Tuning a minibinder against an antiporter regulatory subunit

The target is a cation:proton antiporter regulatory subunit from the Terrabacteria group, possibly a single domain of it: MPEIEETALPGLGVRFEFRSDEGHRIGVVHHRNGRRELFVCTPADIDSAALTLQLSDDESHALADALGGSSVIESLGAIQQIAGLAIDWLPVEPGTPYVGKAIGDAEVRTRTGVSVVAVIRGDEAHPAPGTEFTFESGDLVVVVGTADGIKTVRTLLTAG

The starting design is a 78-residue helical minibinder: SASEFIQKLARKIKNNPDEILEEYPGMTAEEIADELKKASKKYLEEDVEEGIITEREMIVMAEIYREIFKQMIRKVMQ

Folding the sequences together gives this model.
């Protein structure tokens, strides 16, 4: 998995870049004025851009959507590489004892070490739900934790 | 707490979107989300100091909330 290198460009913005599996240098410059500059360098000439594109705000959003970042769920996929923690989206199945239970009463963090960071209900996101927030059937529970902890929470939310 | 601050921001975006957009005139959803992440991170840092969350959790949570805010703002800009 590529590590994205972040470089501050004083007076201009921030550059993000990584090397692709095929050896290309791929990056984006985030200009302070909101513009994005996409660049690609080939392995044969890593210090000279073979392609440089200036993208408007709308074009940047369209490209991000095309690359698969159009929903909260898909956008969070890239974050899973940060800090060594796993992120997952766990469905609350009908008929489990967690339907109608408050987050505080479920004691998810105490029991598993996993943090509930958001609930997606239909097309609505509920970030940082309070302890009185109640689970409903069909909720997608966004969690952060170890892989083993998340597996435990998944079992609790799908089987009871 | 960070959770109370983030809940308040989410309610503001949902219920009073013009107020948020007027606070950040001429900014894109990405730029506004970046600003809301910065504001949220201060409260997340306090939670780390109090032992409520770890520093690693703070880093991940800040990015999750940024993405959620970005999508919420895009929705109200449509």
């Amino acid at each position: 998995m590529p590590e994205i290198e972040e470089t501050a460009l004083p007076g201009l913005g921030v550059r993000f870049e990584f090397r692709s599996d095929e050896g290309h240098r791929i990056g984006v410059v985030h200009h302070r004025n909101g513009r994005r500059e996409l660049f690609v360098c080939t392995p044969a000439d890593i210090d000279s851009a073979a392609l440089t594109l200036q993208l408007s705000d709308d074009e940047s959003h369209a490209l991000a959507d095309a690359l698969g970042g159009s929903s909260v769920i898909e956008s969070l996929g890239a974050i899973q590489q940060i800090a060594g923690l796993a992120i997952d989206w766990l469905p609350v199945e009908p008929g489990t004892p967690y339907v109608g239970k408050a987050i505080g009463d479920a004691e998810v963090r105490t029991r598993t070490g996993v943090s509930v960071v958001a609930v997606i209900r239909g097309d609505e996101a509920h970030p940082a739900p309070g302890t009185e927030f109640t689970f409903e059937s069909g909720d997608l529970v966004v969690v952060v934790g170890t892989a083993d902890g998340i597996k435990t929470v998944r079992t609790l939310l799908t089987a009871g | 707490s960070a959770s109370e601050f983030i809940q308040k921001l989410a309610r503001k975006i949902k219920n009073n979107p013009d107020e948020i957009l007027e606070e950040y005139p001429g900014m894109t959803a990405e730029e506004i989300a970046d600003e809301l992440k910065k504001a949220s991170k201060k409260y997340l840092e306090e939670d780390v100091e109090e032992g409520i969350i770890t520093e690693r959790e703070m880093i991940v949570m800040a990015e999750i909330y940024r993405e959620i805010f970005k999508q919420m703002i895009r929705k109200v800009m449509q």

The binder's fourth helix lies across a mostly hydrophobic target surface that includes Leu76, Ile79, Leu85, Ile87, Val117 and Val144, while its first helix meets target Pro127 and Ala128. Around the edges sit the target's charged Arg109, Asp123 and Glu124. All structures and binding effects here come from computation, not experiment. Each variant is built on the best design so far, the incumbent, and compared with it.

The first variant is E67K+I68H. Binder Glu67 hydrogen-bonds to target Ser75 and rests against Leu76, and binder Ile68 touches target Pro127. Predicted binding is sharply reduced. Histidine still reaches the proline, but lysine finds no steady partner, and binder Lys75 loses its salt bridge to target Asp123. Either swap could be responsible.

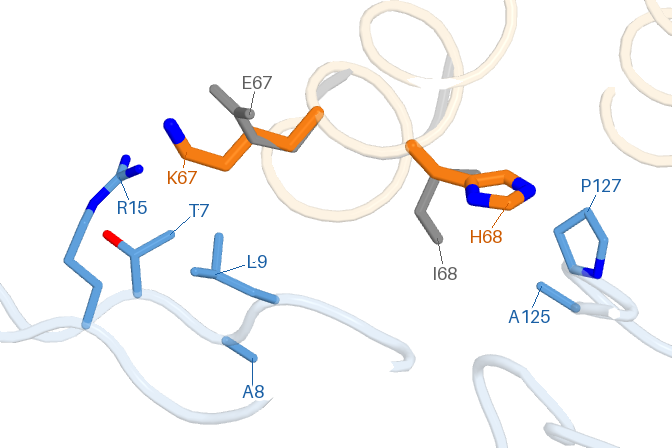
E67K+I68H near target Ala125 and Pro127, with the old binder laid onto the new pose; old side chains are gray, new ones orange and target residues blue. Each close-up shows one of several predicted models, with close polar atoms joined by dashes; only those that persist from model to model count as bonds in the text.

A10K+I68V changes two binder residues that both lean on target Pro127. The pair is predicted to weaken binding greatly. Both replacements keep that contact, and the lysine even adds a hydrogen bond to target His126. The contacts don't explain the drop, though a long, charged side chain may fit poorly where alanine sat.

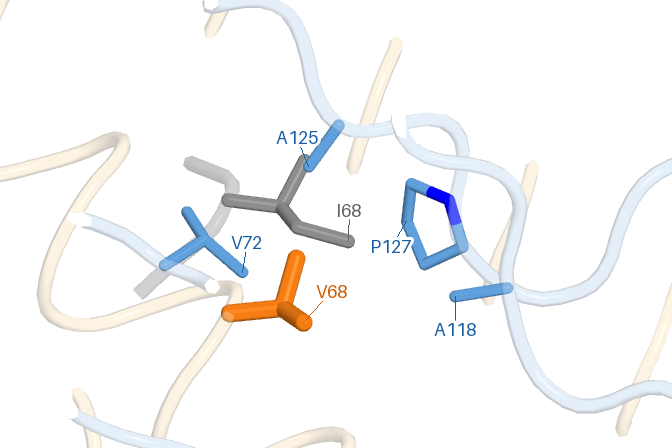
I68V with target Val72, Ala118, Ala125 and Pro127.

E67F+Q71E replaces the glutamate on target Ser75 and Leu76, along with the glutamine on target Val72. Predicted binding is essentially unchanged, and the incumbent stays. Neither new side chain makes a steady contact, which suggests the original ones are dispensable.

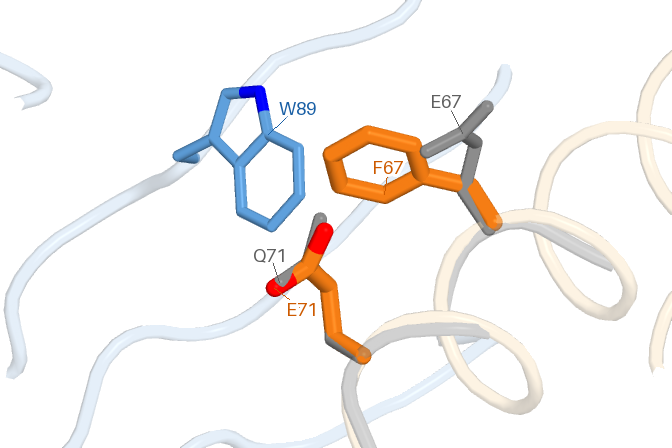
E67F+Q71E and target Trp89, with the old binder overlaid on the new pose.

In I64T+I68T, the swaps fall on binder Ile64, nestled among target Leu76, Ile87 and Val117, and on Ile68, beside target Pro127. Predicted binding falls steeply. Binder Thr64 no longer reaches target Ile87, although Thr68 adds target Val72 and Ala125. Burying hydroxyl groups against a greasy surface probably costs more than the extra contacts return.

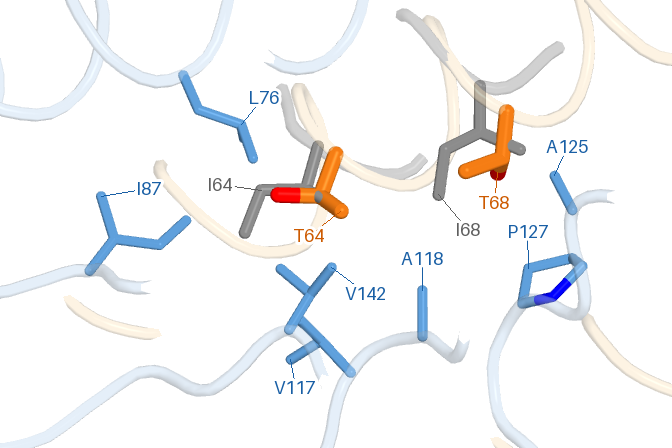
I64T+I68T among target Leu76, Ile87, Val117 and Pro127.

Next comes E30M+E57M. Binder Glu30 has no steady target contact, while Glu57 forms a salt bridge with target Arg109 and a hydrogen bond with Ser115. Predicted binding is reduced. Binder Met57 settles against target Leu85, Ser115 and Val144, and Met30 touches target Ala62. New salt bridges form to target Asp65, but those to Arg109 and Glu124 disappear. Leaving the arginine without its acidic partner is a plausible cause.

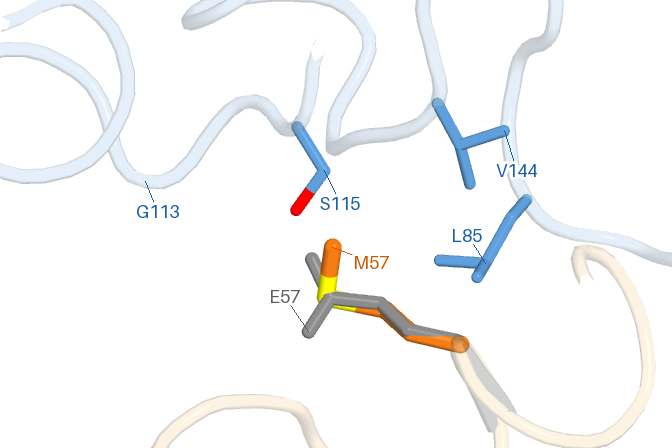
E57M near target Leu85, Ser115 and Val144, with the old binder laid onto the new pose.

A10I+E67S alters the alanine on target Pro127 and the glutamate on target Ser75 and Leu76. Predicted binding is much reduced. No reliable pose emerges, so there are no contacts to interpret. Crowding at binder position 10 is one guess, since lysine there also accompanied a large loss.

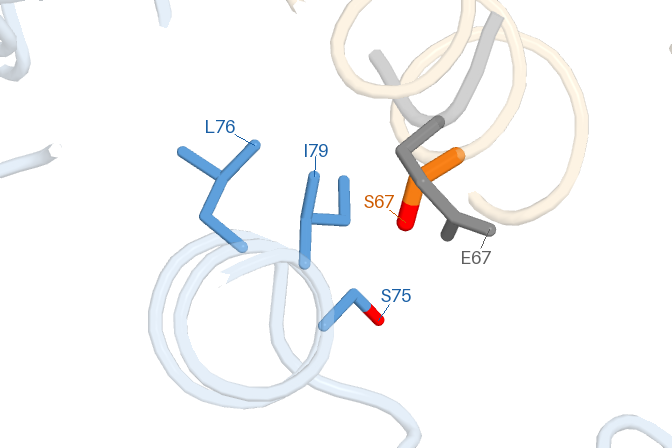
E67S with target Ser75, Leu76 and Ile79.

E30D+E31S swaps two glutamates on the binder's third helix, neither in steady contact with the target. Predicted binding stays about the same, as does the incumbent. The replacements find no partners either, as expected of positions outside the interface.

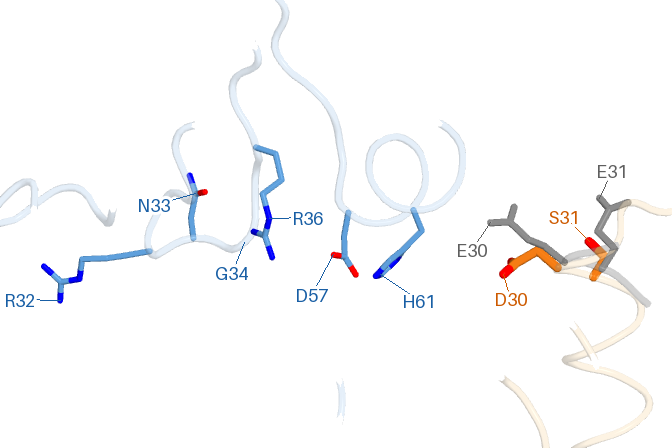
E30D+E31S, shown with target Arg32, Asn33, Arg36 and His61.

E57H+I64N changes the partner of target Arg109 and Ser115, plus the isoleucine on target Leu76, Ile87 and Val117. This is predicted to weaken binding, and the binder adopts a different pose. Histidine has no steady contact, and asparagine keeps only target Ile87. The lost charge pair and the polar amide on a hydrophobic patch may both contribute.

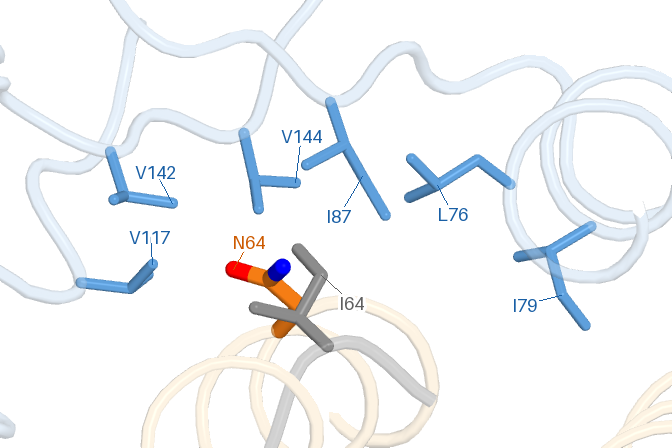
I64N among target Leu76, Ile87, Val117 and Val142.

E67V+R74Y pairs a swap of the glutamate on target Ser75 and Leu76 with one of an arginine that has no steady partner. Predicted binding is improved, and this variant becomes the incumbent. Valine gives up the hydrogen bond but touches target Ser75, Leu76 and now Ile79. Tyrosine lies against target Gly68 and Gly69, and the backbone of binder Ile52 hydrogen-bonds to target Arg109. A compact hydrophobic group seems to suit the target helix, where lysine and phenylalanine never settled, though the tyrosine may share the credit.

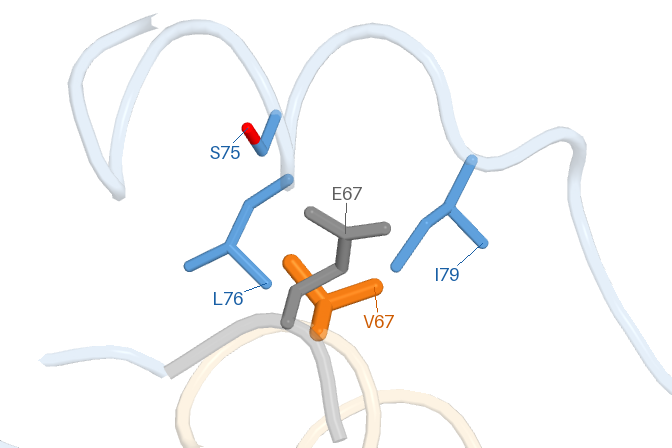
E67V with target Ser75, Leu76 and Ile79.

On that background, E63D+Y74F shortens a glutamate now touching target Ile79 and Ile82, and strips the hydroxyl from the tyrosine on the target's two glycines. The pair is predicted to strengthen binding, so both swaps carry forward alongside E67V. Aspartate keeps only target Ile79, and phenylalanine has no steady contact. Meanwhile binder Ile59 picks up target Ile82 and binder Met72 reaches target Pro127, while binder Ile52 and Arg56 lose some contacts. A small resettling may help, but the contacts offer no clear explanation.

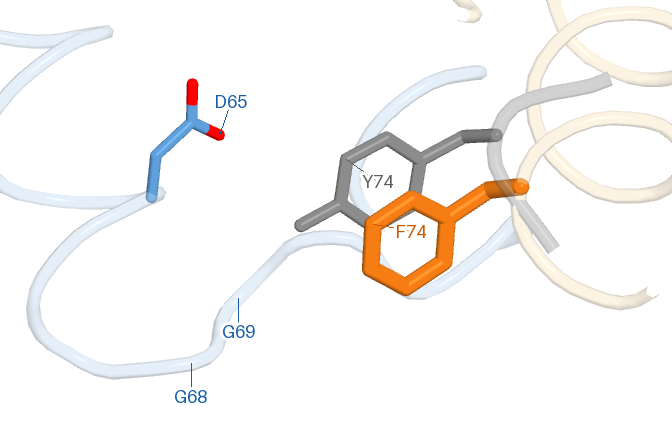
Y74F near target Asp65, Gly68 and Gly69.

In the new incumbent, binder Glu57 touches target Leu85 and pairs with Arg109, and binder Val60 sits among target Ile82, Leu85, Ile87 and Val144. E57L+V60A changes both. Predicted binding is greatly reduced, and the pose shifts. Leucine reaches target Val144 but cannot form the salt bridge, and alanine only grazes the pocket that valine filled. Both losses probably matter.

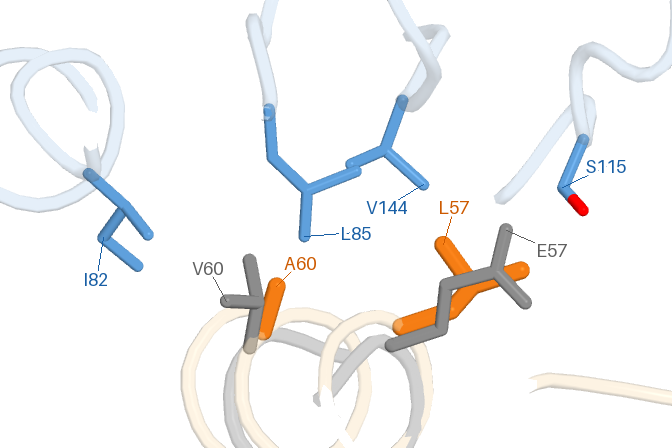
V60A+E57L near target Ile82, Leu85 and Val144, with the old binder overlaid on the new pose.

E57S+M72W swaps the same glutamate and the methionine resting on target Pro127. A large drop in predicted binding follows. Serine hardly reaches target Leu85 and Val144, while tryptophan covers target Ala125 and Pro127. Despite new hydrogen bonds elsewhere, the salt bridges to target Arg109 and Asp123 are both gone, which likely outweighs the gains.

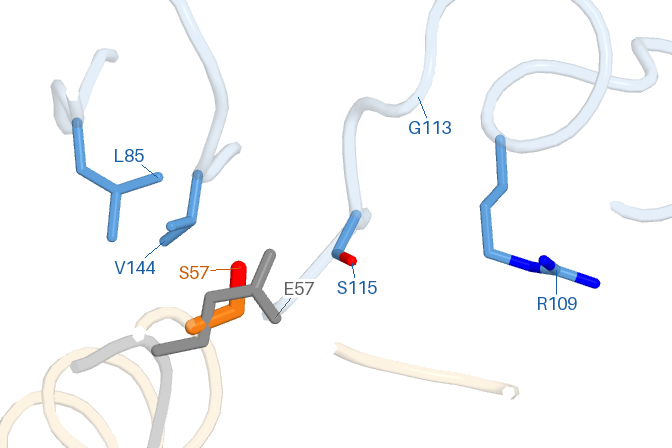
E57S with target Leu85, Arg109, Ser115 and Val144.

E30Q+D63S changes one binder residue with no steady contact and one that touches target Ile79. It is predicted to weaken binding. Glutamine stays unengaged, but the pose shifts: serine hydrogen-bonds to the backbone of target Val117, and binder Glu57 leaves target Leu85. Position 63 is the likelier cause, perhaps because the original seating depends on it.

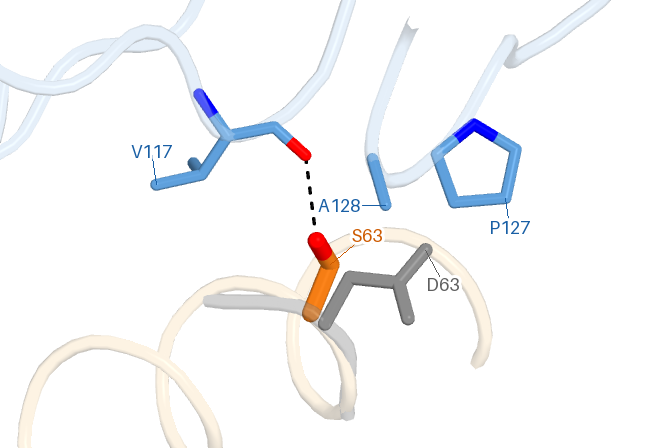
D63S near target Val117, Pro127 and Ala128, with the old binder laid onto the new pose.

E30K+I68V reverses the charge of the unpartnered glutamate and trims the isoleucine on target Pro127. Predicted binding is about unchanged, and the incumbent holds. Lysine has no steady contact, valine keeps the proline, and binder Lys70 gains a salt bridge to target Asp65. Valine thus looks tolerable here, which points to A10K as the main problem in the earlier pairing, although the background differs.

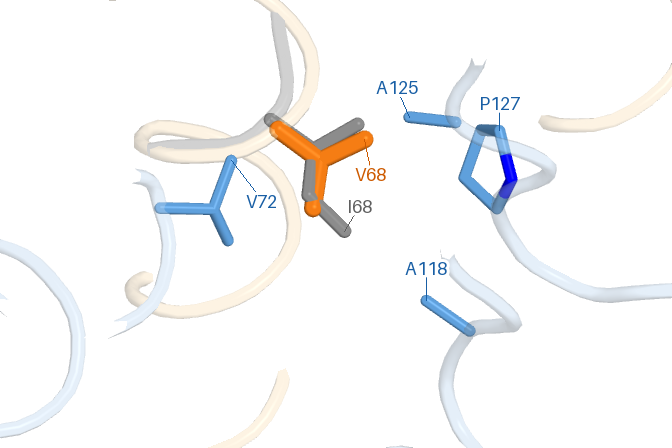
I68V beside target Val72, Ala125 and Pro127.

E57A+M61T shrinks the partner of target Arg109 and Leu85, together with the methionine on target Val117. Predicted binding is reduced. Alanine merely brushes target Leu85, and threonine only skims target Val117 and Val144. Both seem too short to replace what was there, and the salt bridge is again missing.

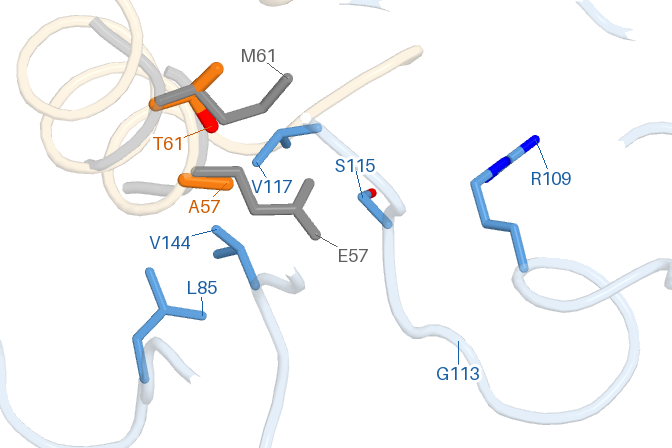
E57A+M61T with target Leu85, Arg109, Val117 and Val144.

I53F+E57M enlarges a binder loop residue that grazes target Arg109 and replaces the glutamate paired with it. These swaps are predicted to weaken binding severely, and no trustworthy pose is found. Losing the charge pair would fit the other position 57 variants, but the phenylalanine's share is unknown.

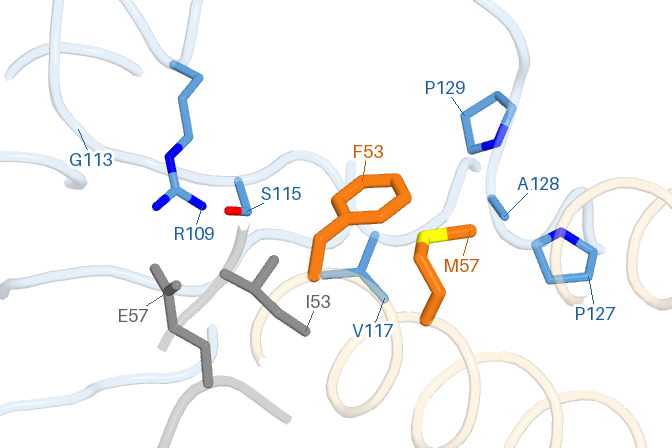
E57M+I53F near target Arg109, Gly113 and Ser115, with the variant laid onto the earlier design's pose.

The best design overall carries E63D+E67V+R74F. Its predicted binding is improved over the start, and its interface is modelled with confidence: SASEFIQKLARKIKNNPDEILEEYPGMTAEEIADELKKASKKYLEEDVEEGIITEREMIVMADIYRVIFKQMIFKVMQ

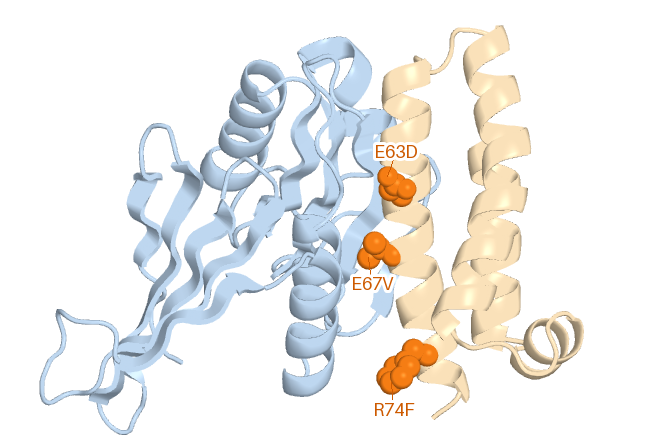
The whole final complex, with the target pale blue, the binder pale orange and side chains that differ from the start as orange spheres.

Since every variant changes two positions, lessons about single residues remain inferences. The predictions favor a hydrophobic face on the binder's fourth helix: Val60 against target Ile82, Leu85, Ile87 and Val144, Met61 against target Val117, Ile64 against target Leu76, Ile87 and Val117, and a compact Val67 along the target helix bearing Ser75 and Leu76. Around target Pro127, they favor a small Ala10 and isoleucine or valine at 68, accompanied by the binder's Ile6, Tyr65 and Met72.

At the rim, the predictions favor keeping binder Glu57 opposite target Arg109, as every variant that replaces it fares worse. Binder Lys75 opposite target Asp123 also looks worth keeping, as does aspartate at 63. Binder positions 30 and 31 appear permissive, and Phe74 is retained without a clear contact role. The swaps to avoid are those that put bulk at position 10, remove the acid at 57, or make the hydrophobic residues at 60, 61 and 64 smaller or more polar.